An arginine set between two tyrosines stands out on one helix of the target, a DNA-binding Xre family transcriptional regulator from Acetobacteroides.

Target sequence: MIKLNIERMIRMRGHGNPLHYLQEQGFSYRACYIMLKGSVTLVKFNQLEHLCRLLHCTPNDLLEWTPKEETPEELSLPLAKLLRRGTYSPLVGAIQGIPPSKLDKALELLKKLGEEE

Starting antibody Fv: VH: QVQLQQSGPGLVKPSQTLSLTCGISGDLDPDYIYDWNWLRQSPSRGLEWLGRTDSNLRGFNDYAVSMKSRITINPDTSRNQFSLQLNSVTPEDTAVYYCARSVDDGFPSESPDGDVWGRGTLVTVSS VL: QSVLTQPPSASGTPGQRVTISCSGSSSDKGTLQANWYQQVPGKPPKLLIYYNNKRPSGVSDRFSGSKSGTSASLAISGLQSEDEADYYCEAFDFKHMQDVFGGGTKLTVL

In silico complex, binder last:
Amino acid sequence: MIKLNIERMIRMRGHGNPLHYLQEQGFSYRACYIMLKGSVTLVKFNQLEHLCRLLHCTPNDLLEWTPKEETPEELSLPLAKLLRRGTYSPLVGAIQGIPPSKLDKALELLKKLGEEE
Amino acid sequence: QVQLQQSGPGLVKPSQTLSLTCGISGDLDPDYIYDWNWLRQSPSRGLEWLGRTDSNLRGFNDYAVSMKSRITINPDTSRNQFSLQLNSVTPEDTAVYYCARSVDDGFPSESPDGDVWGRGTLVTVSS
Amino acid sequence: QSVLTQPPSASGTPGQRVTISCSGSSSDKGTLQANWYQQVPGKPPKLLIYYNNKRPSGVSDRFSGSKSGTSASLAISGLQSEDEADYYCEAFDFKHMQDVFGGGTKLTVL
Repeated sequence: MIKLNIERMIRMRGHGNPLHYLQEQGFSYRACYIMLKGSVTLVKFNQLEHLCRLLHCTPNDLLEWTPKEETPEELSLPLAKLLRRGTYSPLVGAIQGIPPSKLDKALELLKKLGEEE
Repeated sequence: QVQLQQSGPGLVKPSQTLSLTCGISGDLDPDYIYDWNWLRQSPSRGLEWLGRTDSNLRGFNDYAVSMKSRITINPDTSRNQFSLQLNSVTPEDTAVYYCARSVDDGFPSESPDGDVWGRGTLVTVSS
Repeated sequence: QSVLTQPPSASGTPGQRVTISCSGSSSDKGTLQANWYQQVPGKPPKLLIYYNNKRPSGVSDRFSGSKSGTSASLAISGLQSEDEADYYCEAFDFKHMQDVFGGGTKLTVL
């Protein structure tokens, strides 16, 4: 099953309170609930584009896939690239492992990557 | 233009089930996500929201806390309608009942063209 | 329990500006996101203002909305006799996942 998971991207963009962030961006309270805690089964293309522009990402970054059963056949599908197991934000873990002496270089590399889009 | 046509009995006996149907006519804008609401209005209680269903298949119904034990709202996309059932009615349920379509995709850049309401159905709960 | 409180009545003379208030129950997270409806006798309500200050297409710019904390206001400028109606505020109750209406304000144009 494919789901919309914008909470993951909101947190990756440094916002620790996704509900508060979306309210500050002008989303209605009901829309915040539906997107963060409810079941979303429909997203319009203009809504998907809006979220991608807001969170500086692609549609793939907003989607996740969970198989009903984890059979070898299911896990070999191209959809398996949308599995988000075990790691909410692998970037946070990687940054936390950087020695303090290399943090300025790490920051410079991250800024450079953000500019390459 | 989208229009809502309400149907159902205007008189219901106490302890029975109130059933109303709201038919949808006209072309829906495919760029919008619509919510389909039931409301009622009486002199003693004013305007009350009863519940909504999401006919866009988000699988999402909301009901007023005061009604959750007695209310069911069912979409019927094959007939282009949605219904209200209210169980175990009392004379306090006497009101004008409205169905209404609201547009609430909730995105800050979207601007709905307004709501659409049915004309209302007076339902009297009396012996 | 979420409650929206409106004055039961308001009045003004043609050409005046009238403001109708809507107060939510106090809440520690208290930002009100209010909709406003006009109801002419014998007709269903009609949406005037959504999300505190936005107007649907076709609604006169004489109608405006604002908010402050847990309170919202509907303002009607250049009051006209056709503005005589009942006015309701509505907000989403996040705790109970329900819409709640205020008791309504009967506006009289003198």

Every structure and outcome here reflects how a prediction model sees the interface, and none is measured in a lab. Numbering is sequential along each chain. Each candidate is made from the template, the best design so far.

## Candidate 1

Q: The starting design has no reliable pose, so its contacts are unknown. What follows from heavy-chain D35->T + R58->Q + F107->W?

A: Predicted affinity falls, and the start remains the template. There is still no dependable interface to explain why.

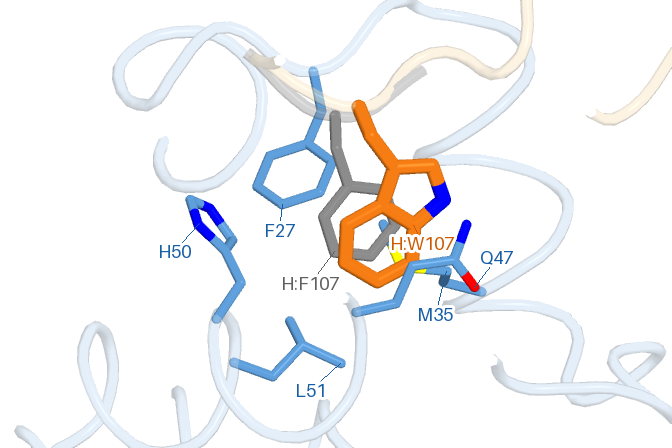
Heavy-chain F107->W is shown near target F27, M35 and H50, with the old side chain gray, the new one orange and target residues blue. Each close-up shows one of several predicted models, with close polar atoms joined by dashes; the description keeps to bonds found in a majority of the models.

## Candidate 2

Q: From the same uncertain placement, how does heavy-chain F107->H + light-chain M97->F fare?

A: Predicted binding is reduced. The pose stays unresolved, and neither replacement can be singled out.

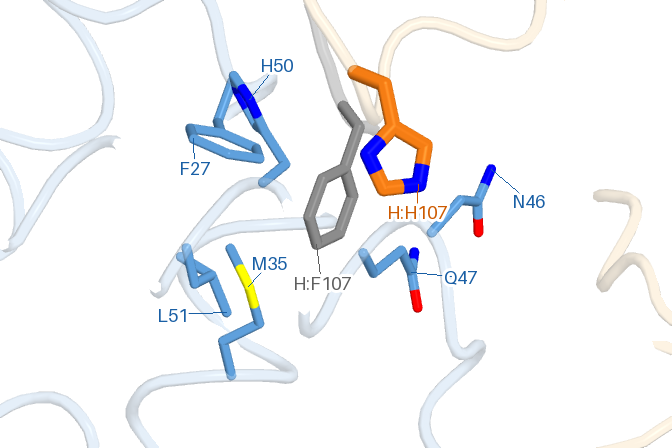
Heavy-chain F107->H appears with target F27, M35 and H50.

## Candidate 3

Q: With no known contacts to go on, what would you expect of heavy-chain Y32->E + S102->I?

A: Predicted affinity rises, and this becomes the template. A credible pose emerges, with heavy-chain E32 in CDR-H1 lying against target K44 and forming a salt bridge. Heavy-chain I102 makes no consistent contact. Charge pairing plausibly helps, though the isoleucine may also shape CDR-H3.

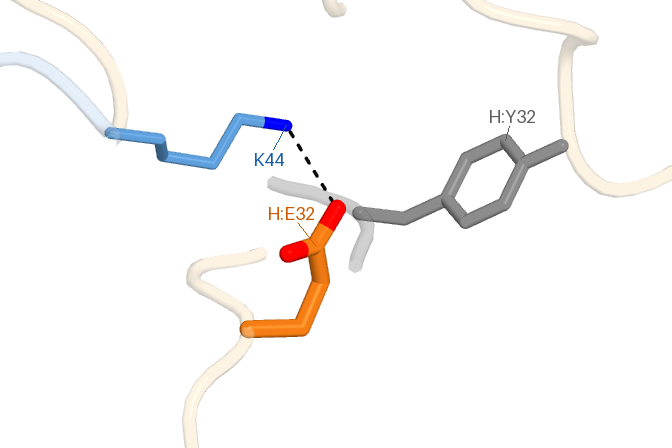
Heavy-chain Y32->E is drawn beside target K44, with the old binder laid onto the new pose.

## Candidate 4

Q: Heavy-chain D35 forms a salt bridge with target R30, heavy-chain R52 rests against that same arginine despite their like charges, and light-chain F94 meets target Y33. What happens with heavy-chain D35->L + heavy-chain R52->K + light-chain F94->Y?

A: Predicted affinity falls sharply, and the pose becomes unreliable. Removing the acid may leave neighboring positive charges uncompensated, although its effect is not isolated.

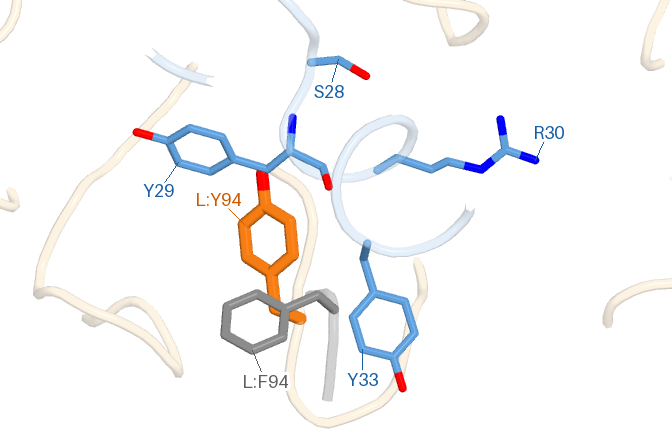
Light-chain F94->Y is overlaid on the earlier pose, near target Y29, R30 and Y33.

## Candidate 5

Q: Heavy-chain S109 hydrogen-bonds to target H50. Light-chain Q33 lies against target S28 and Y29, bonding to the latter's backbone, and light-chain F94 contacts target Y33. How does heavy-chain S109->N + light-chain Q33->I + light-chain F94->L compare?

A: Predicted binding is reduced, with no trustworthy placement. Isoleucine's side chain cannot make glutamine's hydrogen bond, which is one possible cause.

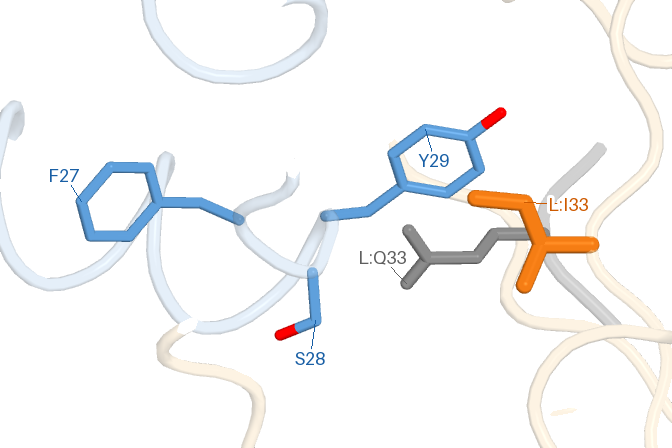
Light-chain Q33->I is shown with target F27, S28 and Y29.

## Candidate 6

Q: In CDR-H2, heavy-chain G59 grazes target T41 and L42, and heavy-chain F60 grazes target S39. Heavy-chain F107 in CDR-H3 nestles among target F27, M35, Q47, H50 and L51. What does heavy-chain G59->Y + F60->Y + F107->N do?

A: Predicted affinity falls, and the binder has no settled position. Small, polar asparagine probably suits this largely hydrophobic pocket poorly, but the tyrosines may contribute.

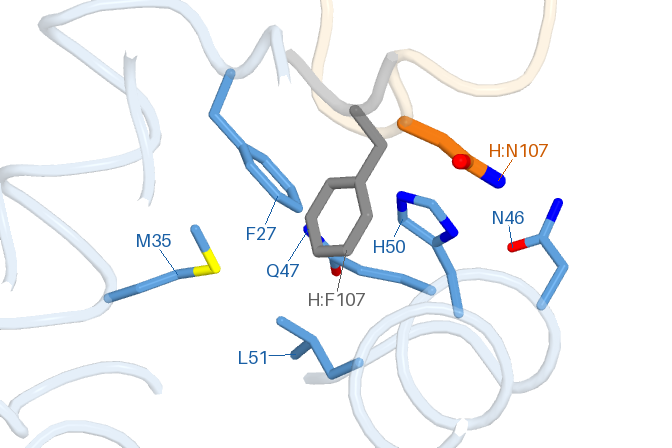
Heavy-chain F107->N appears among target F27, M35, H50 and L51.

## Candidate 7

Q: In CDR-H3, heavy-chain D105 brushes target A31 and Q47, while heavy-chain G106 shares a backbone hydrogen bond with target S28. What comes of heavy-chain D105->N + G106->E?

A: Predicted binding is greatly reduced, leaving the pose uncertain. The close backbone approach may depend on glycine's lack of a side chain, though moving the negative charge could also matter.

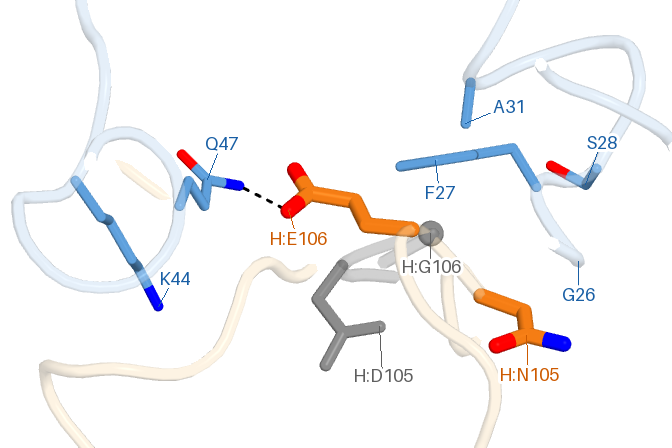
Heavy-chain D105->N + G106->E is drawn with target S28, A31, K44 and Q47.

## Candidate 8

Q: Heavy-chain S109 hydrogen-bonds to target H50, light-chain T31 does so to target Y29, and light-chain F94 leans on target Y33. What is the effect of heavy-chain S109->K + light-chain T31->N + light-chain F94->Y?

A: Predicted affinity rises substantially, and all three replacements enter the template. Light-chain N31 stays against target Y29, now with a hydrogen bond involving backbone, and light-chain Y94 keeps the aromatic contact. Heavy-chain K109 has no stable partner, but heavy-chain D105 gains a hydrogen bond to target Q47.

Meanwhile, heavy-chain E110 loses its bonds to target K44 and N46, and light-chain M97 no longer packs against target Y33. This mixed exchange does not readily explain so large a gain.

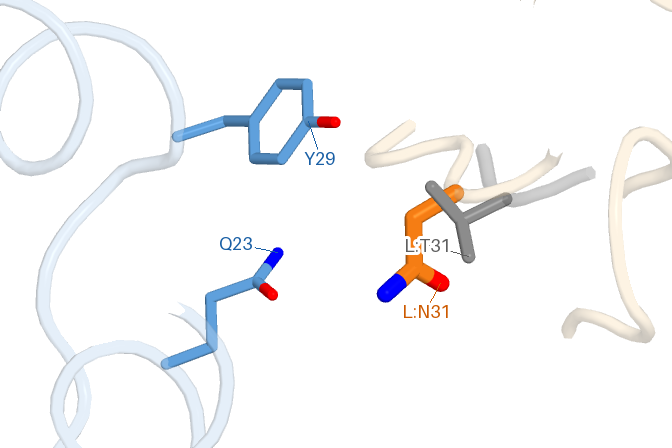
Light-chain T31->N is shown near target Q23 and Y29, with the old binder superposed on the new pose.

## Candidate 9

Q: Heavy-chain G59 skims target T41 and L42, heavy-chain F107 occupies its pocket, and light-chain F92 in CDR-L3 lies against target R30. How does heavy-chain G59->L + heavy-chain F107->L + light-chain F92->P fare?

A: Predicted affinity falls steeply, and no clear pose remains. Leucine is hydrophobic but may not match a ring's broad surface, and proline could distort CDR-L3.

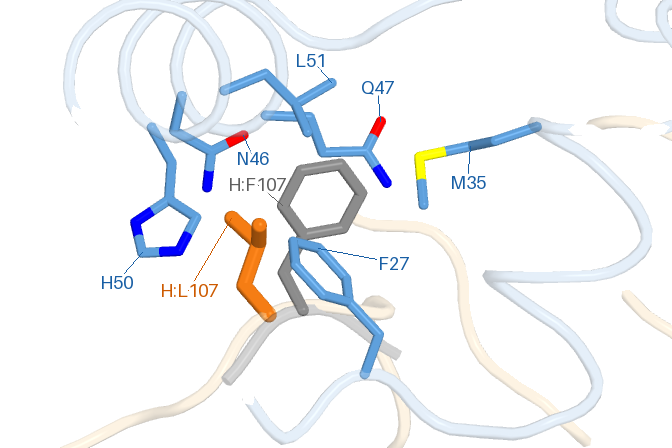
Heavy-chain F107->L appears with target F27, M35, H50 and L51.

## Candidate 10

Q: Heavy-chain R58 contacts target I34 and makes a backbone hydrogen bond with target T41, while heavy-chain F107 sits in the pocket. What follows from heavy-chain R58->I + F107->R?

A: Predicted binding is much reduced, without a dependable pose. Burying a charge among hydrophobic residues is likely costly, though both replacements may count.

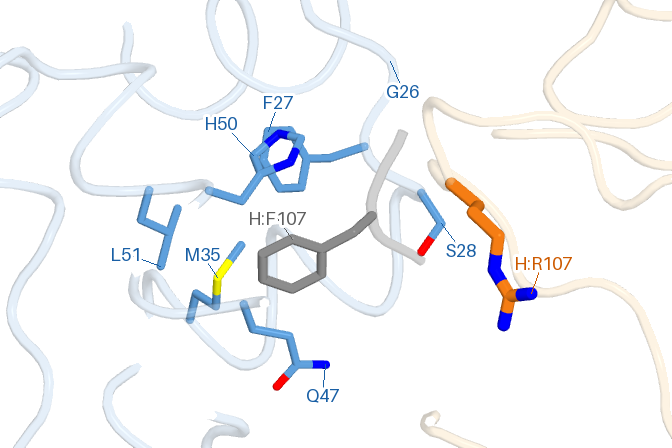
Heavy-chain F107->R is overlaid on the earlier pose, among target F27, M35 and L51.

## Candidate 11

Q: In CDR-H2, heavy-chain D54 forms a salt bridge with target R30, and heavy-chain S55 just reaches target L42. What happens with heavy-chain D54->Q + S55->N?

A: Predicted affinity falls sharply. Heavy-chain Q54 only brushes target R30, T41 and L42, and heavy-chain N55 still grazes the leucine. Heavy-chain N56 loses its bond to target Q47, and heavy-chain L57 loses its hold on target I34 and T41. Despite some new packing nearby, removing the salt bridge may unsettle the loop.

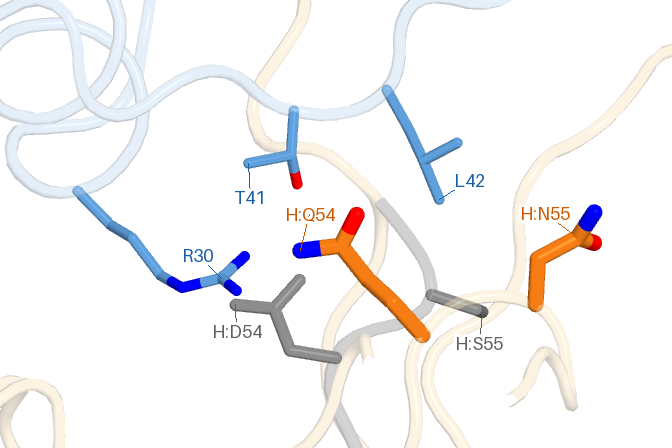
Heavy-chain D54->Q + S55->N is drawn beside target R30, T41 and L42.

## Candidate 12

Q: Heavy-chain N56 hydrogen-bonds to target Q47. Heavy-chain L57 fits against target A31, I34 and V40 and pairs backbones with target T41 and L42. Light-chain F92 contacts target R30. What does heavy-chain N56->D + heavy-chain L57->K + light-chain F92->L do?

A: Predicted binding is greatly reduced, and the placement becomes doubtful. Lysine on a nonpolar patch is a reasonable suspect, although it is not tested alone.

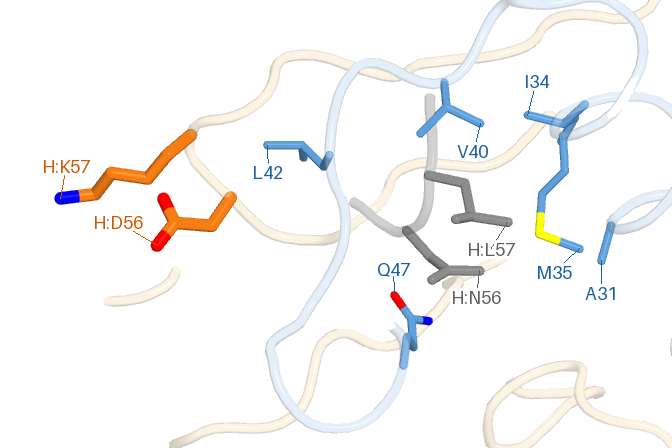
Heavy-chain N56->D + L57->K is laid onto the earlier pose, near target I34, V40 and Q47.

## Candidate 13

Q: Heavy-chain D31 in CDR-H1 has a backbone hydrogen bond with target K44. Light-chain Q33 in CDR-L1 touches target S28 and Y29, bonding to the latter's backbone. How does heavy-chain D31->E + light-chain Q33->E compare?

A: Predicted binding is improved, and the template takes both replacements. Light-chain E33 keeps those contacts and adds a bond to the backbone of target R30, while heavy-chain E31 has no lasting contact. Light-chain D28 gains packing and a hydrogen bond with target Y29, and light-chain Y94 bonds to the target R30 backbone. That arginine loses its salt bridge with heavy-chain D35 and its packing with heavy-chain R52.

A carboxylate suits the exposed backbone NH groups at the start of a helix, which may explain the net gain.

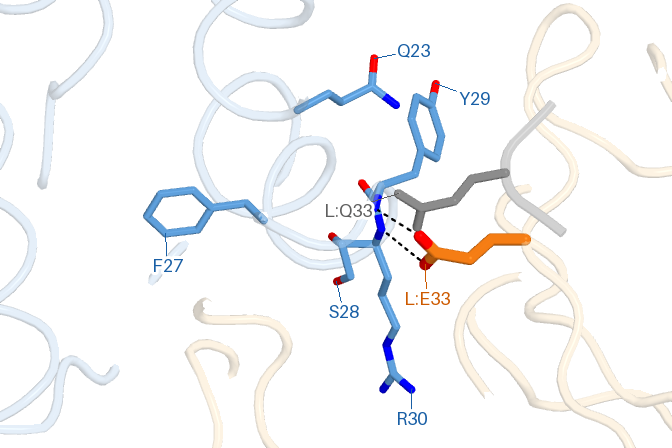
Light-chain Q33->E appears with target S28, Y29 and R30.

## Candidate 14

Q: Neither heavy-chain P30 nor heavy-chain K109 consistently touches the target. What comes of heavy-chain P30->T + K109->R?

A: Predicted affinity falls. Heavy-chain T30 finds no steady partner, and heavy-chain R109 merely grazes target N46. Heavy-chain N56 loses its bond to target Q47, and heavy-chain L57 its packing with target I34 and M35, suggesting an indirect effect through loop shape.

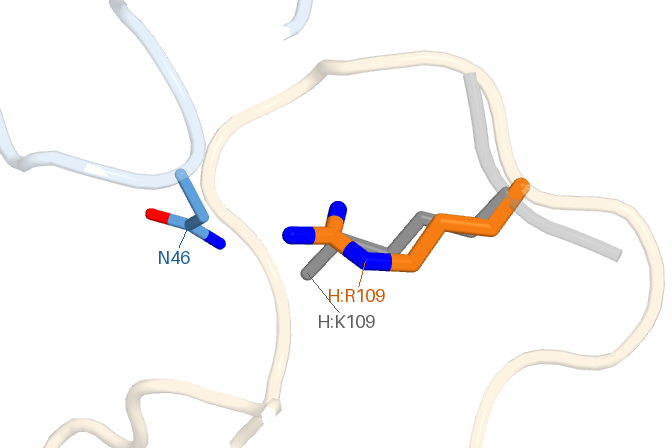
Heavy-chain K109->R is shown beside target N46.

## Candidate 15

Q: Heavy-chain G106 pairs backbones with target S28, and light-chain M97 lightly touches target I34. What is the effect of heavy-chain G106->L + light-chain M97->G?

A: Predicted binding is strongly reduced. The binder moves, with heavy-chain L106 against target I34 and light-chain G97 brushing target Y33. New packing appears, but the backbone bond goes, as do contacts made by heavy-chain N56 and L57. As in candidate 7, a side chain in place of this glycine may prevent the close approach.

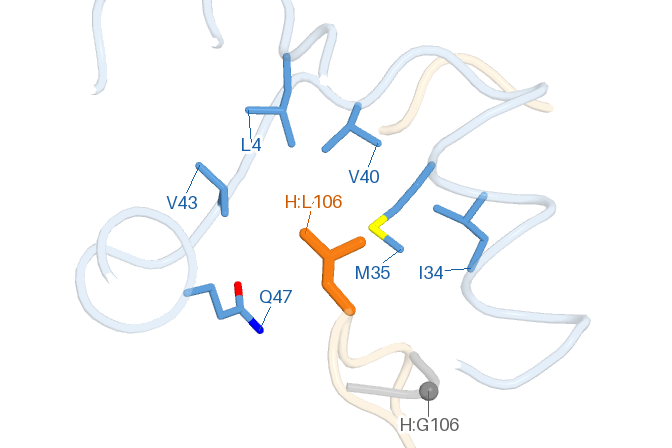
Heavy-chain G106->L is drawn near target I34, M35 and V40, with the old binder laid onto the new pose.

## Candidate 16

Q: Heavy-chain F60 skims target T41, light-chain M97 skims target I34, and heavy-chain K109 has no regular partner. How does heavy-chain F60->D + heavy-chain K109->R + light-chain M97->G fare?

A: Predicted affinity falls. In a shifted pose, heavy-chain D60 grazes target K37 and S39, light-chain G97 grazes target Y33, and heavy-chain R109 stays free. Heavy-chain D62 gains a bond to target Y33, but CDR-H2 again loses contacts with target I34, M35 and Q47. Peripheral residues may help position that loop.

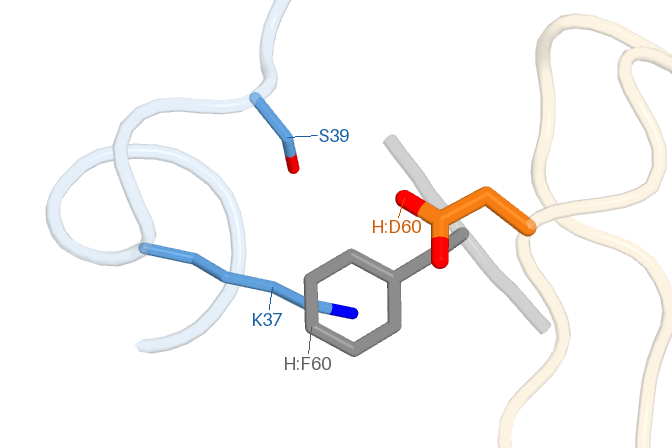
Heavy-chain F60->D appears near target K37 and S39, with the old binder superposed on the new pose.

## Candidate 17

Q: Heavy-chain E32 forms a salt bridge with target K44, and heavy-chain K109 lacks a steady contact. Light-chain D28 lies against target Y29 and Y33, hydrogen-bonding to the former. What happens with heavy-chain E32->Y + heavy-chain K109->R + light-chain D28->N?

A: Predicted affinity falls a long way. Heavy-chain Y32 only brushes target N46, neither heavy-chain R109 nor light-chain N28 holds a contact, and the CDR-H2 bonds rearrange. Losing the two acids probably matters, though the arginine also appears in candidates 14 and 16 and may share responsibility.

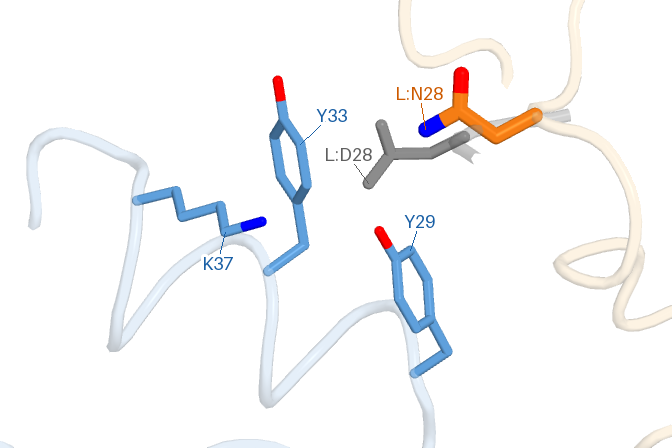
Light-chain D28->N is shown with target Y29, Y33 and K37.

## What the predictions favor

The best design is candidate 13: VH: QVQLQQSGPGLVKPSQTLSLTCGISGDLDPEEIYDWNWLRQSPSRGLEWLGRTDSNLRGFNDYAVSMKSRITINPDTSRNQFSLQLNSVTPEDTAVYYCARIVDDGFPKESPDGDVWGRGTLVTVSS VL: QSVLTQPPSASGTPGQRVTISCSGSSSDKGNLEANWYQQVPGKPPKLLIYYNNKRPSGVSDRFSGSKSGTSASLAISGLQSEDEADYYCEAFDYKHMQDVFGGGTKLTVL

It carries heavy-chain D31->E + Y32->E + S102->I + S109->K and light-chain T31->N + Q33->E + F94->Y. Its predicted binding is greatly improved over the start, with moderate confidence in the modelled interface.

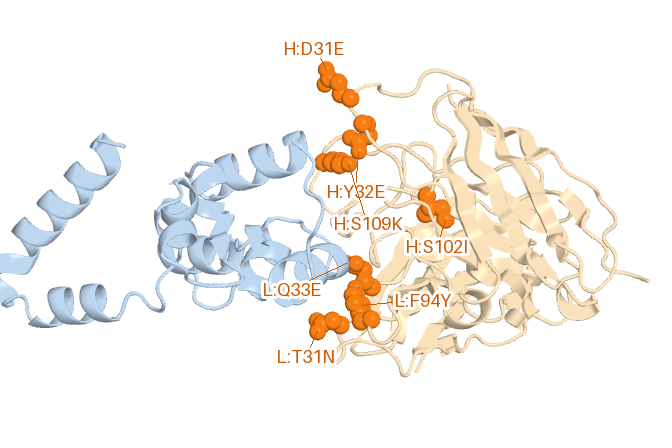
The whole final complex shows the target in pale blue, the binder in pale orange and side chains that differ from the start as orange spheres.

Because replacements always come in groups, single-position preferences are inferences. The predictions favor two hydrophobic anchors: heavy-chain F107 in the pocket around target F27, M35, H50 and L51, and heavy-chain L57 against target I34, M35 and V40. They also favor backbone pairing, both between that leucine and target T41 and L42 and between heavy-chain G106 and target S28.

Around these anchors, the preferred side chains are acidic, polar or aromatic. Heavy-chain E32 and D105 pair with target K44, light-chain D99 pairs with target R30, and heavy-chain N56 bonds to target Q47. The target helix bearing Y29, R30 and Y33 takes hydrogen bonds with light-chain D28 and E33 and aromatic packing from light-chain F92 and Y94.

The predictions disfavor candidates that replace either anchor, add a side chain at heavy-chain 106, or remove acids facing target R30 and K44. Even replacements with little direct contact deserve caution when they pull CDR-H2 off its hydrophobic patch.